# Glyoxalase and a helical minibinder, one replacement at a time

The target is glyoxalase, possibly just one domain of it.

Target sequence: MEKQFCHMELQTGDVDKARDFYTDLFAWTVQEMPMGDFTYTMLKTAGGENEMGGGIMQKASPDMPTQWLSYVLVEDVDASQSKAKELGGEVVVEKTPVENVGTFGVVTDPTGAAIGLWQPAKKD

Starting binder: MAESREEAVRRIKRELREELGDRGYEIYMMVMFRRLKERSPDIIPDDIVEGYYLFENEGPEAQREYAERVRRIRAAERRRRRRRRR

The two are predicted to dock like this:
């Protein structure tokens, strides 16, 4: 499996304003995915083509930076997090399995930049 | 003929994959699981699938009621697992 970017997630203080900005700028279409008091705005980049997905969501607290969090496909989140620590990074979100979907985690590099890790579930 | 919960979840997963693509479905599930797990530690991915369907067909109030019911069901399952078995 090649290690490639697979998702771009914007964490923002104003989801509606950000959505309007990016859809006007790039002509992306969106799909709102609500779940209770949480909504995730999926970004579709070519009228339904989803080779590289994006999303917009409300940041968890006002003190968090407004930022894009990139996710990279990995074969093993645990191994990648162990290697990140050896390279001077830190684990921010421990590996977290999502039953029958995959496993995710987040690390920071030695300069303080965060990157997400996604390991899809293997299928027979 | 009534659809079982398992059959409904499988159908909804197919519909979501067709709508979002395989990668889009995986990302949506990962994001929702991460956010919801903080508030509902016993949630499982199939709860997310069913909750989405309820929102689309019955609105946000039904989804909230479902989420509360799920918390109660999963908590009860955890208590039962603590009992010894033979």
């Amino acid at each position: 499996m090649e290690k490639q970017f697979c998702h771009m997630e914007l964490q923002t203080g104003d989801v509606d304003k950000a959505r309007d900005f990016y859809t006007d700028l790039f002509a992306w279409t969106v799909q709102e995915m609500p779940m209770g008091d949480f909504t995730y705005t999926m970004l579709k980049t070519a009228g339904g083509e989803n080779e590289m997905g994006g999303g917009i969501m409300q940041k968890a607290s006002p003190d968090m930076p407004t930022q894009w969090l990139s996710y990279v496909l990995v074969e093993d989140v645990d191994a990648s997090q162990s290697k990140a620590k050896e390279l001077g990074g830190e684990v921010v979100v421990e590996k977290t399995p999502v039953e029958n979907v995959g496993t995710f985690g987040v690390v920071t590099d030695p300069t303080g930049a965060a990157i997400g890790l996604w390991q899809p579930a293997k299928k027979d | 003929m009534a659809e079982s919960r398992e059959e409904a979840v499988r159908r909804i997963k197919r519909e979501l994959r067709e709508e979002l693509g395989d990668r889009g479905y995986e990302i949506y599930m990962m994001v929702m699981f991460r956010r919801l797990k903080e508030r509902s530690p016993d949630i499982i991915p199939d709860d997310i699938v069913e909750g989405y369907y309820l929102f689309e067909n019955e609105g946000p109030e039904a989804q909230r009621e479902y989420a509360e019911r799920v918390r109660r069901i999963r908590a009860a399952e955890r208590r039962r697992r603590r009992r010894r078995r033979r």

Everything said here about binding, structures and outcomes alike, comes from computer prediction and not from measurement.

## Cys6, Leu73 and the Val98 strand

The first step makes two replacements in the binder, R23K and I44W. Arg23, on the second helix, packs against the target's Cys6 and Leu73. Ile44 sits in a loop and has no steady partner. What happens when one positive side chain is swapped for another, and a loop residue becomes a large aromatic? The pair is predicted to be deleterious, so the parent stays as it is. The model settles on no clear placement for either new side chain. Lysine keeps the positive charge, so charge alone can't explain the drop, and the contacts don't tell us which replacement matters.

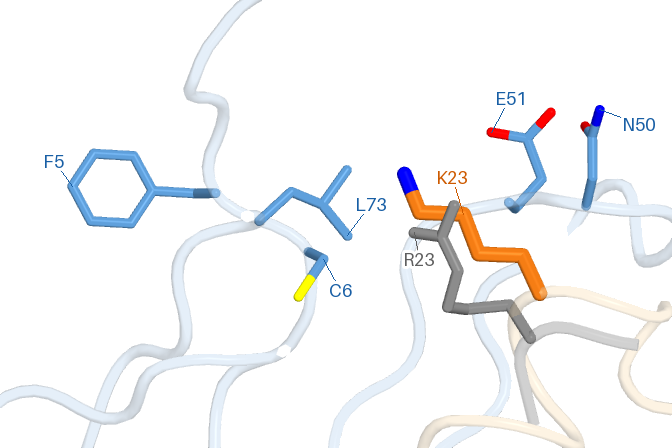
Close-up of R23K beside the target's Cys6 and Leu73, with the old side chain in gray, the new one in orange and the target in blue. These views use one predicted model apiece and draw its polar contacts as dashes; the text follows the consensus of the predictions, so the two can differ.

The next step stays on the second helix with F33Y and K37R. Phe33 packs on the target's Val98, while Lys37 has no lasting contact. Predicted binding is stronger, and Tyr33 and Arg37 both go into the new parent. Tyr33 still packs on Val98, and Arg37 just grazes Thr96. Elsewhere, the binder's Arg35 gives up its packing on Met57. Tyrosine keeps the aromatic ring and adds a polar group, which may suit this edge, but the contacts change too little to settle it.

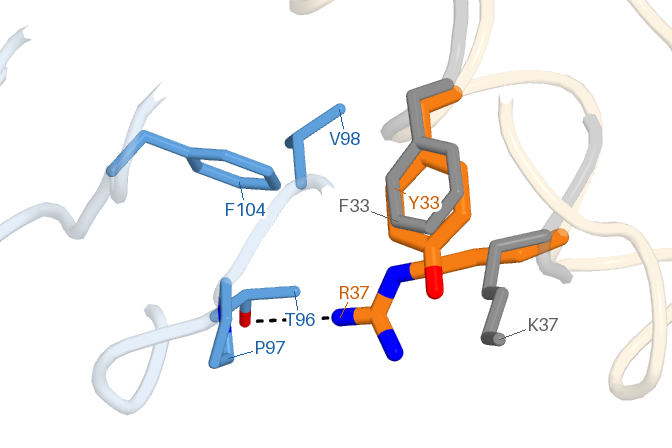
Close-up of F33Y and K37R near the target's Thr96 and Val98.

Now take E26V together with R37Y. Glu26, also on the second helix, packs on the target's Val101 and Trp118 and hydrogen-bonds to Trp118. Arg37 has only its light touch on Thr96. By the model, this version is much less likely to bind, and the parent is kept. Neither new side chain finds a dependable position. One plausible cause is that valine, being nonpolar, cannot replace glutamate's hydrogen bond to Trp118, though R37Y came along and may share the blame.

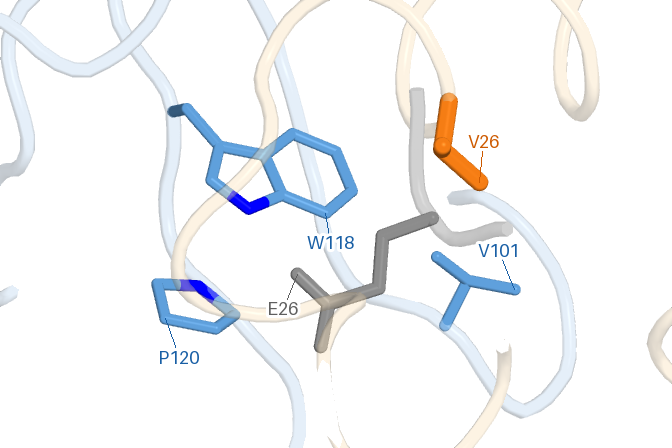
Close-up of E26V by the target's Val101 and Trp118.

## Around Met33, Met35 and Phe38

Two methionines of the second helix change next: M29I and M32S. Met29 packs on the target's Val101, and Met32 on its Met33, Met35 and Phe38. One replacement trades greasy for greasy, the other greasy for small and polar. The new version ranks better and becomes the parent, with Ile29 and Ser32 on board. Ile29 still packs on Val101, and Ser32 keeps only Met35. Around them, the binder's Tyr28 gains packing on Pro34 and a hydrogen bond to its backbone, and Arg35 gains packing on Met35. Val31 loses Phe38, and Gln63 loses Met35. Perhaps the smaller serine leaves room for its neighbors.

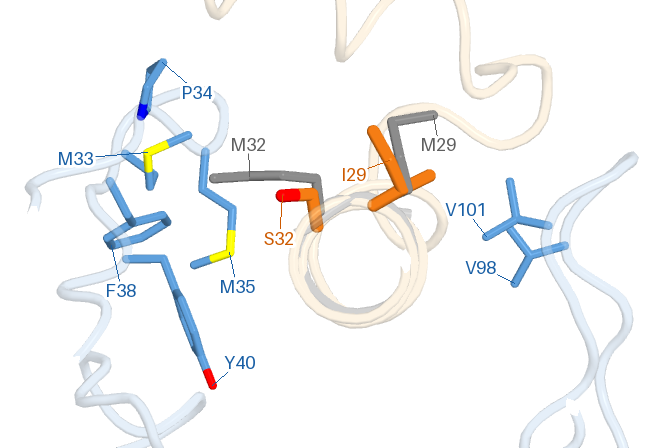
Close-up of M32S and M29I among the target's Met33, Met35, Phe38 and Val101.

Three replacements arrive together in this step: E19P, R37W and F55L. Glu19, on the first helix, packs on and hydrogen-bonds to the target's Gln31. Arg37 packs on Thr96, and Phe55, on the third helix, packs on Pro34. Predicted affinity is far lower, and none of the three is kept. No reliable placement emerges for any of them. Proline's side chain cannot make the hydrogen bond that glutamate makes to Gln31, which may contribute, but the three changes can't be separated.

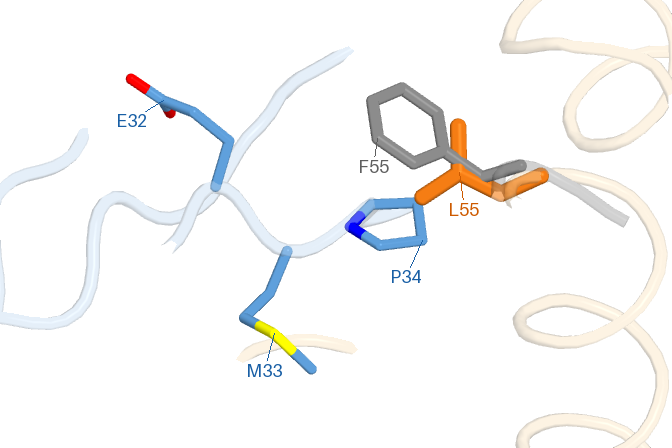
Close-up of F55L, laid onto the earlier design's pose, near the target's Met33 and Pro34.

The following step combines L20M, M30F and R34H. Leu20, on the first helix, packs on the target's Met33. Met30, on the second, packs on Tyr71, Phe104 and Trp118. Arg34, one position along, forms a salt bridge with Glu9, hydrogen-bonds to Tyr71 and packs on Phe104. The trio is predicted to be strongly deleterious, and the parent stands. Yet contacts remain: Met20 packs on Met33 and Met42, Phe30 on Thr96, Val98, Phe104 and Trp118, and His34 on Thr96 and Val98. What disappears is Arg34's salt bridge and hydrogen bond, a likely but unproven part of the cost.

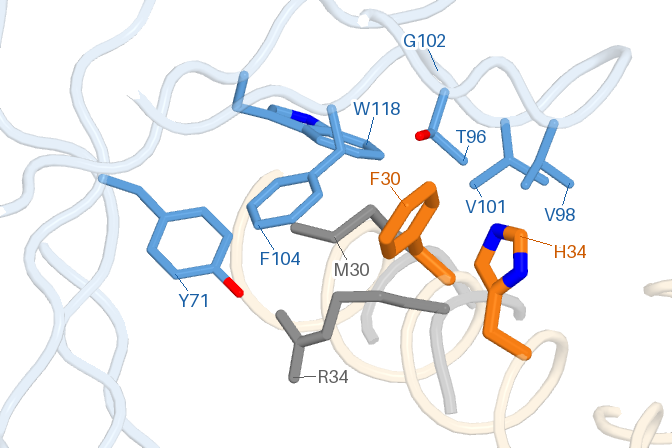
Close-up of M30F and R34H around the target's Tyr71, Thr96, Val98, Phe104 and Trp118.

Next come A8H and Y28F. Ala8, on the first helix, has no steady target contact. Tyr28, on the second, packs on the target's Met33 and Pro34 and hydrogen-bonds to Pro34's backbone, a bond that phenylalanine cannot make. The model favors this version plainly, and His8 and Phe28 are carried forward. His8 still touches nothing steadily. Phe28 packs on Met33 and Met35, while the binder's Gln63 picks up a hydrogen bond to Pro34's backbone. A purely nonpolar ring may simply suit the two methionines.

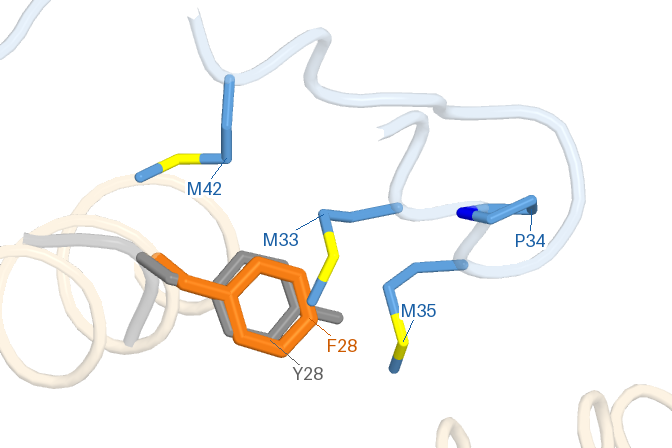
Close-up of Y28F near the target's Met33, Pro34 and Met35.

## From Asp37 across to Trp118

Here the replacements are R35Y, R37K and P45V. Arg35 packs on the target's Phe38, Arg37 brushes Thr96 and Phe104, and Pro45, at the third helix, packs on Glu99 and Val101. The result is predicted to be neutral, and the parent is left unchanged. Tyr35 keeps Phe38 and adds a hydrogen bond to Asp37. Lys37 has no steady contact, and Val45 holds both of proline's partners. Meanwhile the binder's Arg34 loses its salt bridge with Glu9 and its hydrogen bond to Tyr71. Gains and losses may roughly cancel.

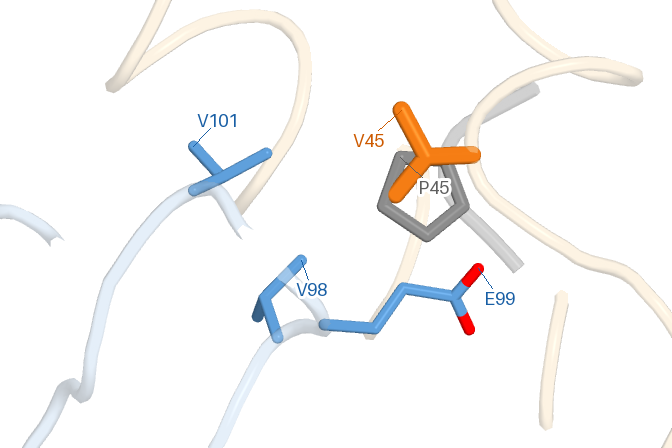
Close-up of P45V at the target's Val98, Glu99 and Val101.

We return to Glu26 with E26M, paired with Y33Q. Glu26 packs on the target's Val101 and Trp118 and hydrogen-bonds to Trp118; Tyr33 packs on Val98. This variant ranks worse and is set aside. Curiously, Met26 still packs on Val101 and Trp118, and Gln33 on Val98. The hydrogen bond to Trp118 is gone, as expected for a nonpolar side chain, and that may be part of the loss, alongside the missing ring at position 33.

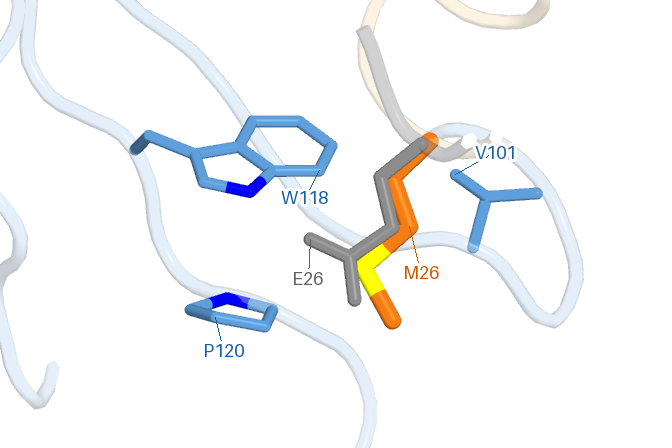
Close-up of E26M by the target's Val101 and Trp118.

## His7, Glu9 and the aromatic patch

Two small trims make up this step: I27V and Y52F. Ile27, on the second helix, packs on the target's His7, and Tyr52, on the third, packs on Met33 and Met35. One loses a single carbon, the other a hydroxyl. The model makes this pair far less likely to bind, so Ile27 and Tyr52 stay. It gives no trustworthy position for either new side chain. The lost hydroxyl is the change in polarity, but the earlier contacts don't show why so little should cost so much.

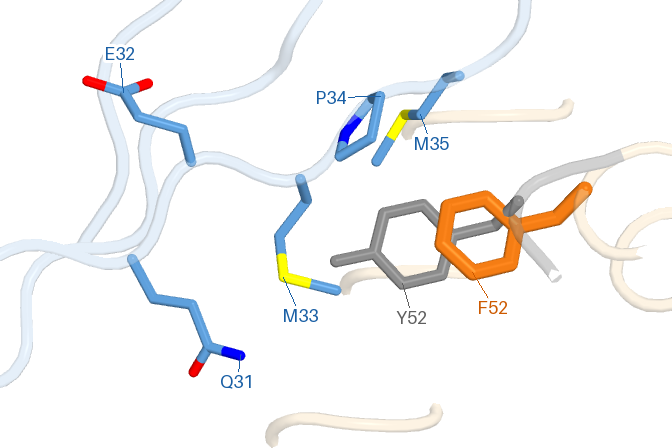
Close-up of Y52F near the target's Gln31, Met33 and Met35.

Another set of three follows: L20A, R23V and R34F. Leu20 packs on the target's Met33, Arg23 on Cys6 and Leu73, and Arg34 has its salt bridge with Glu9, its hydrogen bond to Tyr71 and its packing on Phe104. Predicted binding is much weaker, and the parent holds. Ala20 still packs on Met33, Val23 keeps only Cys6, and Phe34 packs on Thr96 and Phe104. The whole binder also shifts on the target. Removing Arg34's charge opposite Glu9 is one likely factor, but three replacements and a moved pose blur the picture.

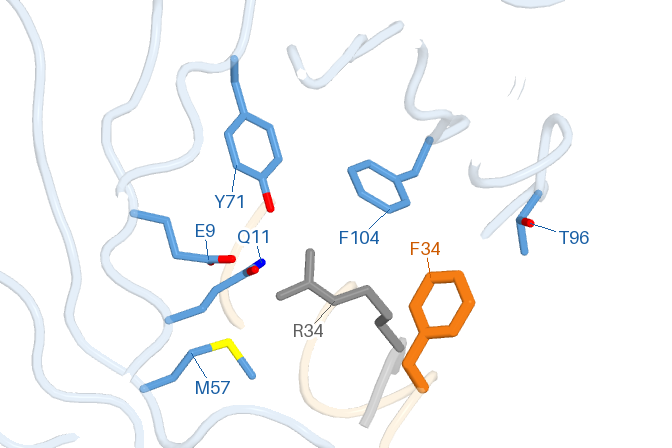
Close-up of R34F near the target's Glu9, Tyr71, Thr96 and Phe104.

Consider M30S with P45G. Met30 packs on the target's Tyr71, Phe104 and Trp118; Pro45 packs on Glu99 and Val101. Both replacements shrink the side chain. This version ranks far worse and is not adopted. Ser30 retains only Trp118, and Gly45 has no steady contact. The simplest inference is lost nonpolar bulk, though the share belonging to each position is unknown.

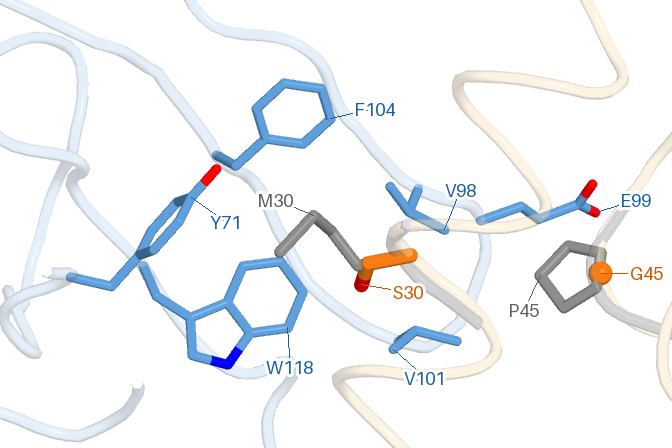
Close-up of M30S and P45G by the target's Tyr71, Glu99, Val101, Phe104 and Trp118.

## From His7 to Tyr40 and Met35

Position 27 comes back as I27K, along with R35K. Ile27 packs on the target's His7, and Arg35 on Phe38. The pair is predicted to be deleterious, and the parent remains. Lys27 still packs on His7 and even gains a hydrogen bond to the backbone of Cys6, while Lys35 still packs on Phe38. Elsewhere the binder's Glu19 loses its packing on Gln31, and Arg23 its packing on Leu73. The contacts offer no clear reason for the decline.

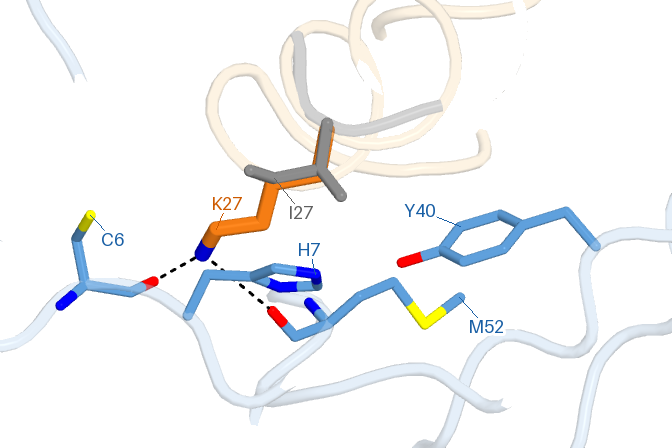
Close-up of I27K near the target's Cys6, His7 and Tyr40.

Neighbors on the second helix change in V31F and S32D. Val31 packs on the target's Tyr40, and Ser32 lightly touches Met35 and Phe38. One side chain grows, the other gains a negative charge. Predicted affinity is much lower, and both replacements are dropped. Phe31 reaches more of the target, packing on His7, Glu9 and Tyr40, and Asp32 packs on Met35. A charge against greasy Met35 is a plausible penalty, but the larger Phe31 can't be ruled out.

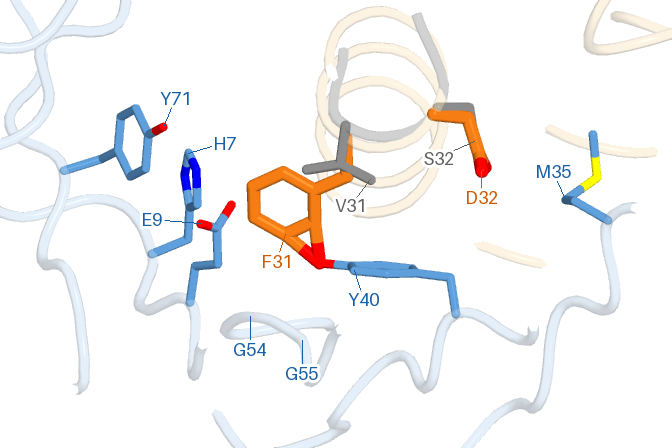
Close-up of V31F and S32D around the target's His7, Glu9, Met35 and Tyr40.

This step pairs E19A with R34E. Glu19 packs on and hydrogen-bonds to the target's Gln31. Arg34 makes its salt bridge with Glu9, its hydrogen bond to Tyr71 and its packing on Phe104. The model ranks the result worse, and the parent is retained. At Ala19 the binder's backbone now hydrogen-bonds to Lys44, while Glu34 keeps only Phe104. Placing a negative charge where a positive one faced Glu9 probably hurts, with E19A as a possible accomplice.

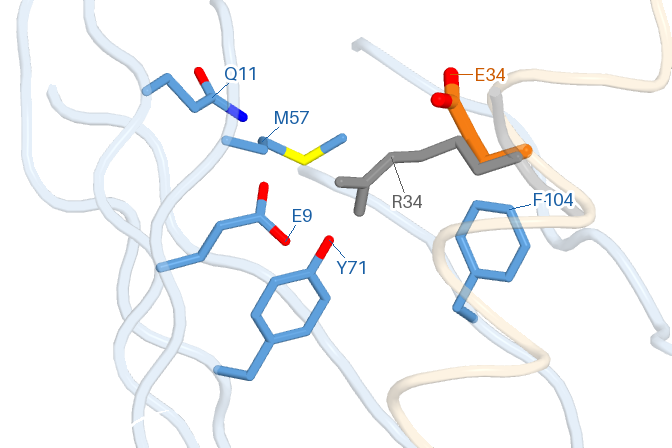
Close-up of R34E near the target's Glu9, Tyr71 and Phe104.

Now I27G, I44K and A67L. Ile27 packs on the target's His7, Ile44 barely meets Glu99, and Ala67, on the fourth helix, has no steady contact. One side chain vanishes, one gains a charge and one grows. Predicted binding is stronger, and all three replacements enter the parent. Gly27 only skims His7 and Tyr40, and Lys44 still only grazes Glu99, but Leu67 packs on Met35. The binder's Phe28 also gains Tyr40. Leucine's added nonpolar bulk beside Met35 may help, though nothing isolates it.

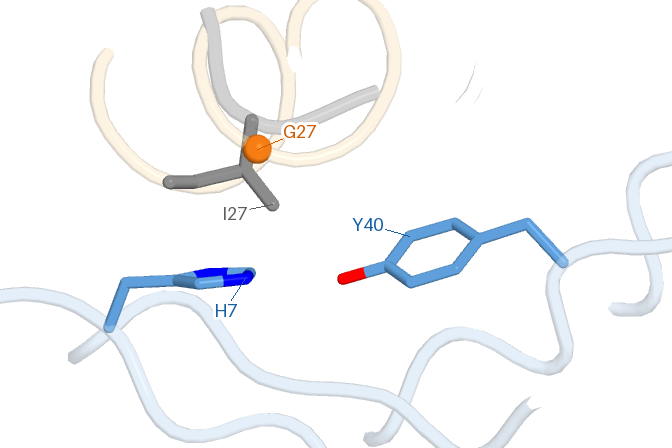
Close-up of I27G by the target's His7 and Tyr40.

## What this target wants from a binder

That parent is the best design overall, and it ranks far better than the start by the model. It carries A8H, I27G, Y28F, M29I, M32S, F33Y, K37R, I44K and A67L.

Best design: MAESREEHVRRIKRELREELGDRGYEGFIMVSYRRLRERSPDIKPDDIVEGYYLFENEGPEAQREYLERVRRIRAAERRRRRRRRR

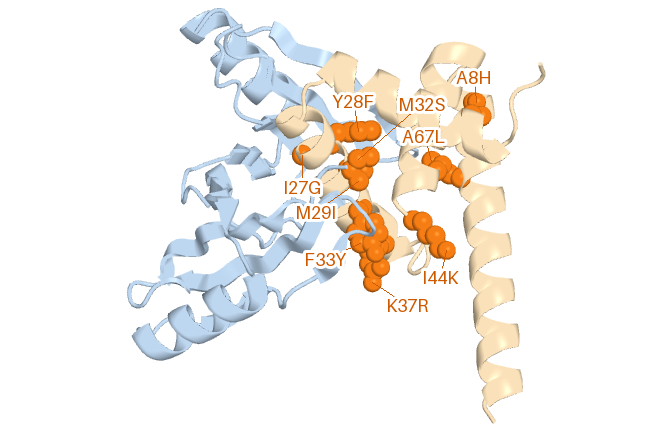
The whole final complex, target in pale blue and binder in pale orange, with the side chains that differ from the start shown as orange spheres.

The predictions favor nonpolar side chains around the target's Met33, Met35 and Tyr40. Phe28, Leu36, Ile48 and Leu67 do this work, with Leu20 on Met33 and Phe55 on Pro34. At position 32 small serine is favored, while aspartate appeared in a much poorer pair.

Near Tyr71, Phe104 and Trp118, they favor Met30: phenylalanine and serine there both came with large predicted losses, always in company. Beside it, Glu26 is worth keeping for its hydrogen bond to Trp118, since valine and methionine each sat in weaker variants.

Position 34 favors arginine, facing Glu9 and Tyr71. Histidine, phenylalanine and glutamate all coincided with losses. Still, the neutral step lost those polar contacts with Arg34 in place, so they may not be the whole story.

At the edges, the predictions favor Glu19 and Tyr52 near Gln31, Arg23 near Leu73, and an aromatic at position 33 on Val98. Arg39, paired with Asp37, and Gln63, bonded to the backbone of Pro34 and Gly36, were never varied. Position 45 seems to accept proline or valine; glycine is doubtful. At position 37 arginine or lysine looks safer than a large aromatic.

Position 27 is the puzzle: glycine came with a gain, valine and lysine with losses, and each had partners. The predictions advise against removing buried nonpolar bulk, reversing the charge facing Glu9, or giving up the bond to Trp118. Most replacements were tested together, so these remain leanings, not rules.